Side-chain swaps in a minibinder against UPF0102 protein DFJ81_12275

The target is UPF0102 protein DFJ81_12275 from Eubacteriales: MKRYDAGIQGEQEAENALTRQGMTLRTRRYRAEDGEIDLVMQDGETIVFVEVKARPQSRAGQGMLAVTPAKQRRICHAAMHYLLENDCMDVPARFDVVEITRDGLIHVKNAFMASM

The starting binder: MKKLIPLEELAREAKEKGWFLTVEVPPTGPIVKDGKTYSVYRAYVSDEDATDPDIVKMEVNVYVEVKEEQ

Folding the sequences together gives this model.
Amino acid sequence: MKRYDAGIQGEQEAENALTRQGMTLRTRRYRAEDGEIDLVMQDGETIVFVEVKARPQSRAGQGMLAVTPAKQRRICHAAMHYLLENDCMDVPARFDVVEITRDGLIHVKNAFMASM
Amino acid sequence: MKKLIPLEELAREAKEKGWFLTVEVPPTGPIVKDGKTYSVYRAYVSDEDATDPDIVKMEVNVYVEVKEEQ
Repeated sequence: MKRYDAGIQGEQEAENALTRQGMTLRTRRYRAEDGEIDLVMQDGETIVFVEVKARPQSRAGQGMLAVTPAKQRRICHAAMHYLLENDCMDVPARFDVVEITRDGLIHVKNAFMASM
Repeated sequence: MKKLIPLEELAREAKEKGWFLTVEVPPTGPIVKDGKTYSVYRAYVSDEDATDPDIVKMEVNVYVEVKEEQ
């Protein structure tokens, strides 16, 4: 069954929430050949690659908060391209998830480590 | 910390109160209780307009049932 594409609304909601926490936007919907990143944010000196999981009909935690290994690999590949393209390979980076549910927004800090 | 509450419960409270909810994966693995597996997270709650992430209102452990990715 296909769910509604709440990704655009969820991405905007996530960006707004993270901005209120003091992060600043670097790029939306960064795409590389075999991967994409929903949001690239700046948190102090750290670059944050954000995956947004919009599940507005779900309760918190039903989406597991986790990103599959396959998705992690695609995000990591796109992040590497971003860092190279922007000459930021020596800048600290992390991968976060924002889950948006009927119970609200949950920021998952350091949701996974770079791999592969 | 001995306090362990459902993530859904904390999330609902945060939404009602206008709090920002952050969770982090601790180094400990999941737990098993009553034949079910749960992930445990460290949760931090702050104001929605917090510009200093080191200032939190509450810090607790939360759990969520581990389910297969669909």

All structures and changes in binding here are predicted, not measured.

Problem: Binder strand residue V23 rests on target I106 and V108, E24 on target K109, and V64 on target G61. Does V23I/E24R/V64L damage predicted binding?

Solution: It doesn't; binding is stable, and the start remains the working design. I23 and L64 preserve the packing, apparently tolerating an extra carbon, although R24 brings like charge near target K109.

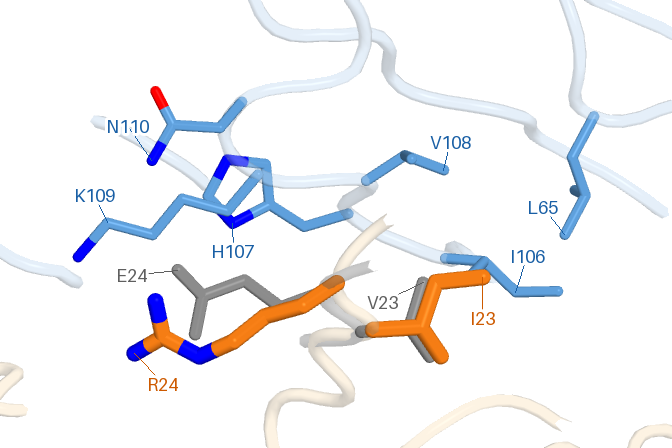
V23I/E24R near target I106, V108 and K109, with old side chains gray, new ones orange and target residues blue. The close-ups each come from a single predicted structure, whose polar contacts are dashed; the text goes by what most predictions agree on, which may be fewer bonds.

Problem: Binder E24 touches target K109, Y41 lies against target L65, and D49 forms a salt bridge with target R20. Does E24A/Y41R/D49N compromise predicted recognition?

Solution: Yes, recognition suffers. All three new side chains only graze the target. Losing both aromatic packing and a charge pair may explain it.

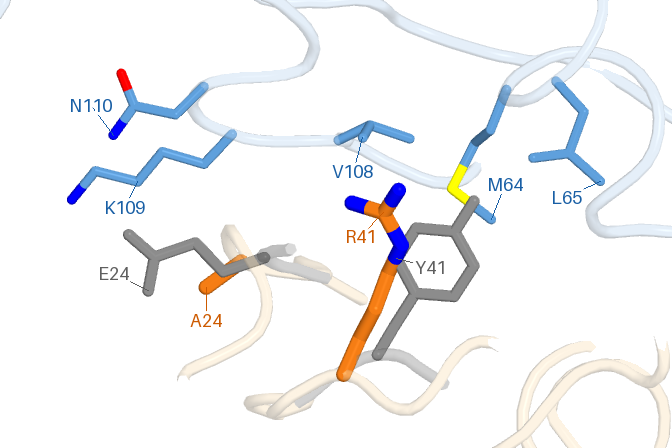
Y41R/E24A near target M64, L65 and K109.

Problem: Binder helix residue K15 hydrogen-bonds to the backbone of target R102, V64 meets target G61, and Q70 has no steady partner. Will K15W/V64A/Q70Y strengthen predicted engagement?

Solution: No, it weakens. W15 and Y70 reach target G104 and T68, perhaps too little compensation for the lost hydrogen bond and thinner packing at G61.

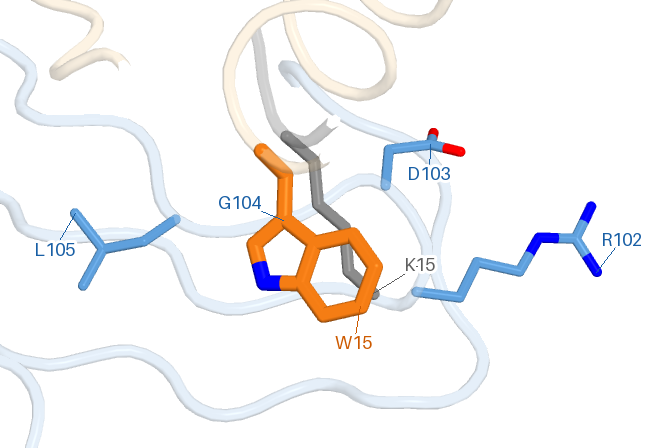
K15W beside target R102, D103 and G104.

Problem: Binder L21 and V23 pair through their backbones with the target strand at H107 and K109, while Q70 lacks steady contact. Assess whether L21Y/V23M/Q70M damages predicted binding.

Solution: It does, severely, leaving no reliable pose. Larger side chains might disturb the strand pairing, but there are no contacts to confirm this.

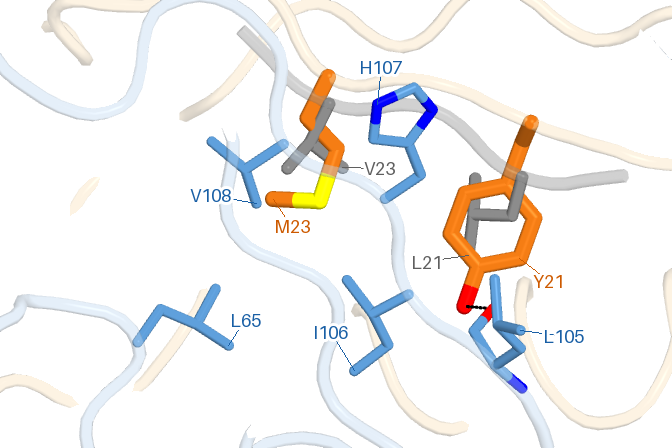
V23M/L21Y near target I106, H107 and V108.

Problem: Binder V23 packs against target I106 and V108, loop residue A50 brushes target R20, and E69 has no steady partner. Does V23S/A50T/E69L compromise predicted recognition?

Solution: Yes, greatly; the binder's placement becomes uncertain. Serine, like methionine, lacks the beta branching of valine and isoleucine that favors strands, a possible cause that these combined swaps cannot isolate.

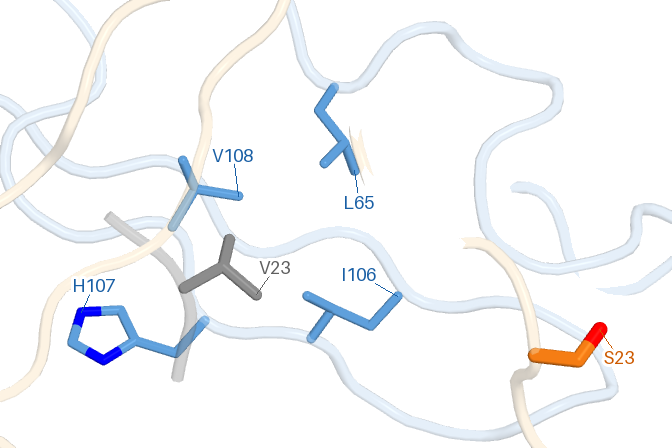
V23S laid onto the earlier pose, near target I106 and V108.

Problem: Binder T22 hydrogen-bonds to target H107, E48 pairs with target R20, and V64 touches target G61. Will T22D/E48D/V64R let the modelled binder engage more strongly?

Solution: No, far less strongly, and without a dependable pose. Aspartate is a poor strand former and arginine puts charge in a nonpolar contact, so either could contribute.

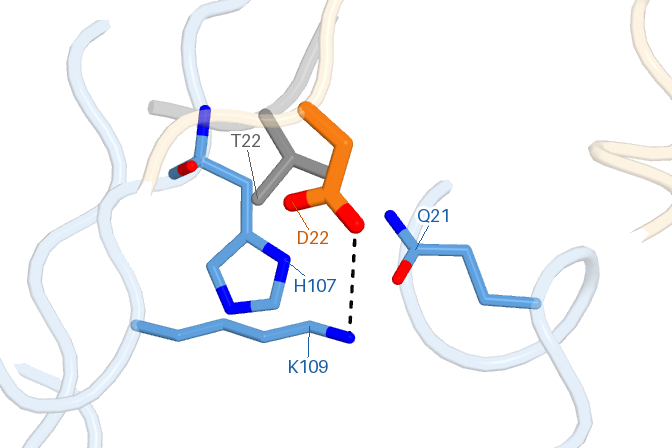
T22D near target Q21, H107 and K109.

Problem: Binder F20 lies against target A17, Q21, L105 and H107, V25 grazes target K109, and E48 pairs with target R20. Does F20H/V25G/E48V damage predicted binding?

Solution: It doesn't; binding improves, and this becomes the working design. H20 hydrogen-bonds to target H107, G25 adds a backbone bond to target K109, and V48 packs against target R20. Extended strand pairing may help outweigh the lost salt bridge and the hydrogen bonds lost by binder T22 and S46.

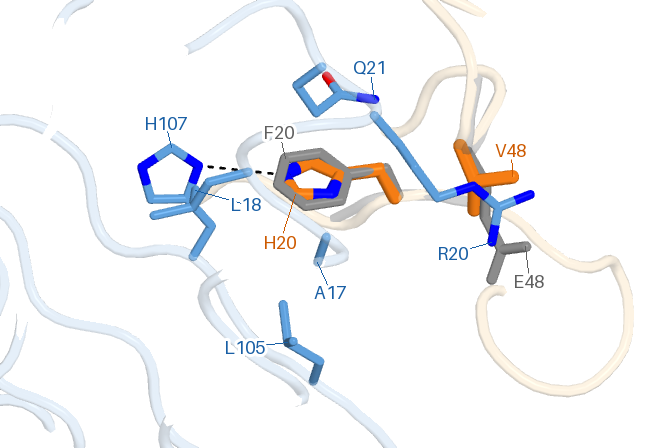
F20H/E48V near target R20, Q21 and H107.

Problem: Binder E8 pairs with target R59 but sits near acidic target D103, K15 bonds to target R102, and E69 lacks steady contact. Does E8A/K15R/E69D compromise predicted recognition?

Solution: No, recognition is about the same, and the working design stays. R15 retains the bond. A8 gives up its salt bridge, but binder R12 gains one with target D103, plausibly an even trade.

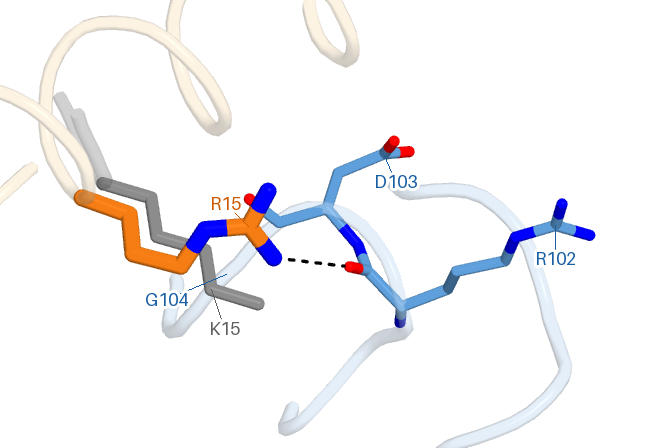
K15R beside target R102, D103 and G104.

Problem: Binder R12 touches target D103 near positive target R59, G25 bonds to target K109, and A50 skims target Q21. Will R12E/G25D/A50F strengthen predicted engagement?

Solution: No, it weakens sharply. E12 pairs with R59 but crowds D103 with like charge, and F50 rests on Q21. Position 25 loses its backbone bond and binder D49 its salt bridge, losses that probably outweigh the gains.

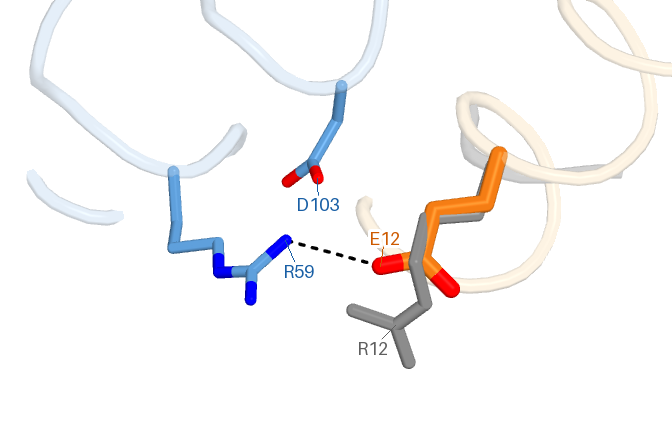
R12E near target R59 and D103.

Problem: Binder E8 pairs with target R59, H20 bonds to target H107, and D49 pairs with target R20. Assess whether E8V/H20R/D49Y damages predicted binding.

Solution: It does; binding suffers. V8 still touches R59, but the binder's new R20 leaves H107 and Y49 finds no steady partner. Since an earlier step tolerated removing E8, the other swaps seem likelier causes.

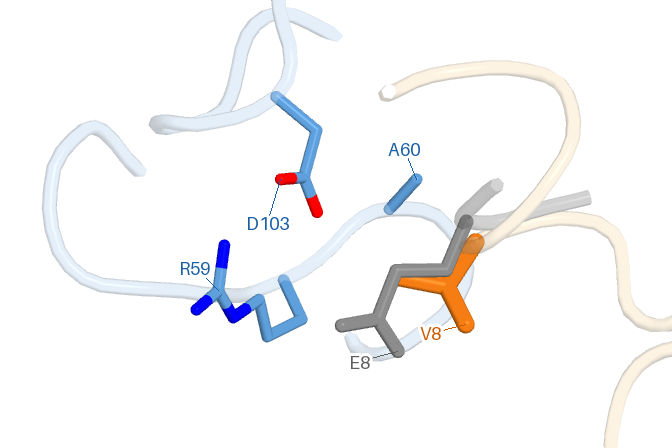
E8V near target R59, A60 and D103.

Problem: Binder E24 now only brushes target K109, G25 bonds to its backbone, and Y41 rests on target L65. Does E24K/G25K/Y41W compromise predicted recognition?

Solution: Yes, recognition declines. K24 reaches K109 and W41 adds target V108, yet K25 loses the backbone bond. As with aspartate, a larger side chain here may obstruct the strand pairing.

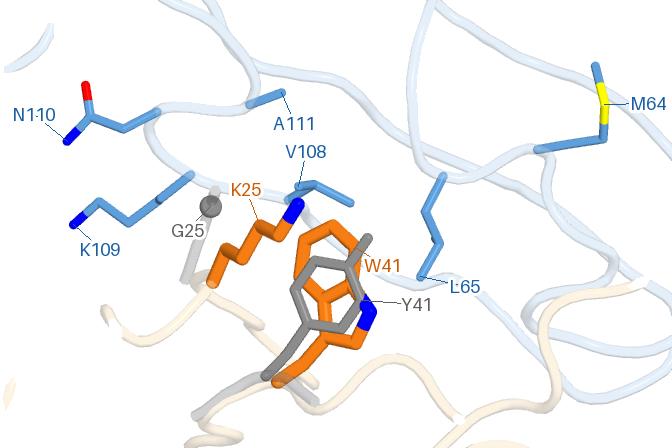
Y41W/G25K near target L65, V108 and K109.

Problem: Binder A11 and K15 touch target D103, K15 also bonds to target R102, and V48 lies against target R20. Will A11K/K15A/V48L strengthen predicted engagement?

Solution: No, it weakens. K11 bonds to target T101 and L48 preserves its contacts, but A15 scarcely reaches the target. Binder L7 and R12 also lose packing, suggesting that the helix sits less well.

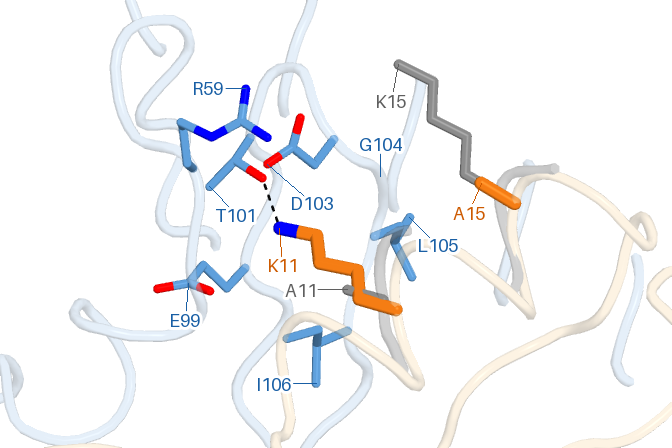
A11K/K15A near target T101, D103, G104 and I106.

Problem: Binder E8 pairs with target R59, H20 bonds to target H107, and G25 to target K109. Does E8A/H20I/G25A damage predicted binding?

Solution: It doesn't; binding is stable, so the working design stays. I20 packs against the target helix at A17, R20 and Q21, perhaps compensating for leaving H107. Small A25 keeps the backbone bond, and binder R12 again pairs with target D103.

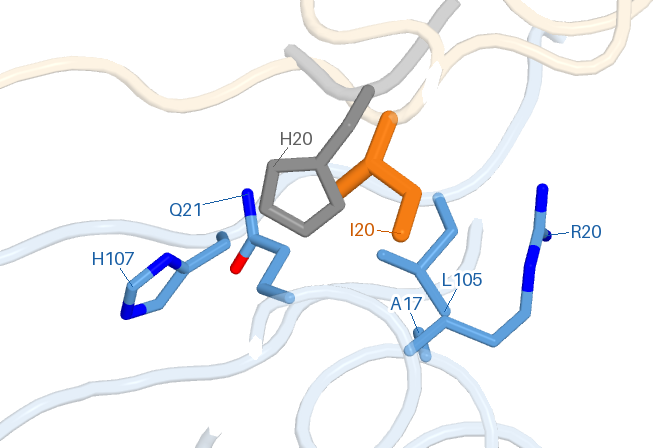
H20I near target A17, R20, Q21 and H107.

Problem: Binder K15 bonds to target R102, H20 rests on target Q21 and H107, and V66 grazes target M64. Does K15L/H20S/V66L compromise predicted recognition?

Solution: Yes, severely. L66 reaches target L65, but L15 cannot make the hydrogen bond and S20 hardly touches Q21. Binder D47 and V48 lose their bonds to Q21 too, so serine may be too small to support this patch.

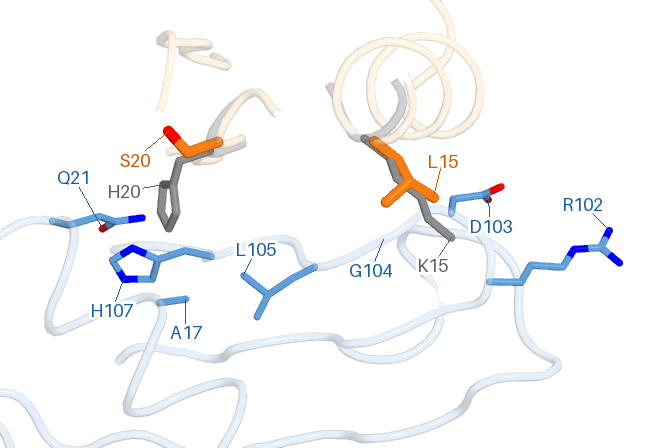
K15L/H20S near target Q21, R102, D103 and H107.

Problem: Binder K15 contacts target R102, D103 and G104, P26 brushes target N110, and Y41 meets target L65. Will K15Y/P26L/Y41W strengthen predicted engagement?

Solution: No, it weakens. W41 adds target M64, but Y15 makes only glancing contact and L26 nothing steady. Binder L7 leaves target L65, so the helix may again be less well seated.

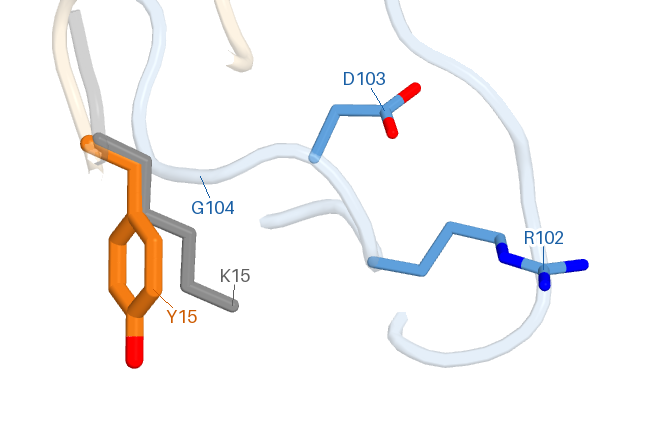
K15Y beside target R102, D103 and G104.

Problem: Binder L10 and G29 have no steady target contact, while the backbone of D47 bonds to target Q21. Assess whether L10M/G29S/D47P damages predicted binding.

Solution: It doesn't; binding improves, and these swaps join the working design. P47 keeps the bond, while M10 and S29 still lack partners. Elsewhere, binder A11 gains target I106 and R12 pairs with target D103, though K15 loses its bond to target R102. The swapped residues' own contacts don't explain the gain; proline might stiffen the backbone.

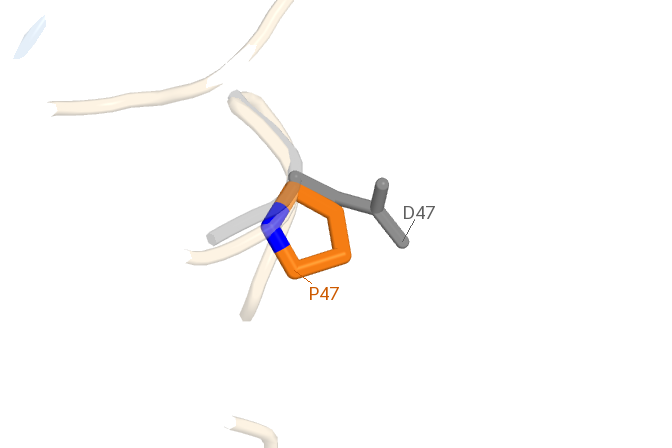
D47P, with no target residue close enough to be drawn.

The best design carries L10M/F20H/V25G/G29S/D47P/E48V and is predicted to bind far better than the start, with a confidently modelled interface: MKKLIPLEEMAREAKEKGWHLTVEGPPTSPIVKDGKTYSVYRAYVSPVDATDPDIVKMEVNVYVEVKEEQ

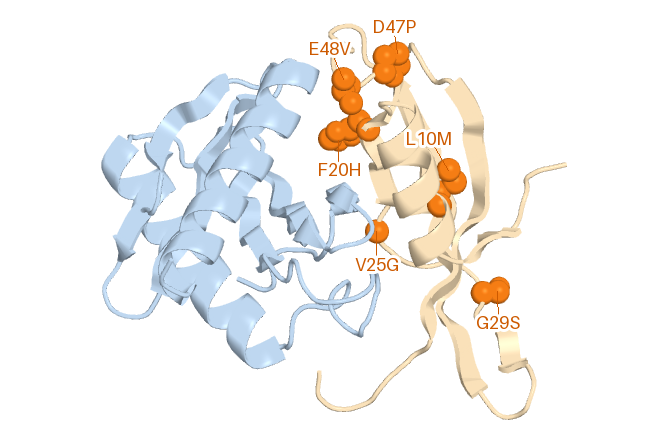
The final complex, target pale blue and binder pale orange, with side chains that differ from the start as orange spheres.

What does this target want? Because the swaps come in groups, preferences at single positions are inferences. The predictions favor backbone pairing of binder positions 21, 23 and 25 with target H107 and K109. That suggests valine or isoleucine at 23, against target I106 and V108, and glycine or alanine at 25. Binder position 20 appears to need packing against the target helix, which histidine and isoleucine both supply.

Along the binder helix, the predictions favor nonpolar L7 and A11 against target I106, positive R12 facing target D103, and lysine or arginine at 15, although its hydrogen bond is dispensable. Elsewhere they favor binder Y41 on target L65, acidic D49 beside target R20, and backbone bonds from positions 47 and 48 to target Q21.

The predictions discourage serine or methionine at binder position 23, charged residues at 25, serine or arginine at 20, uncharged residues at 15 or 49, and an acid at 12 or 22. In these models, a new contact seldom pays when the same step breaks existing bonds along the paired strand or at target Q21.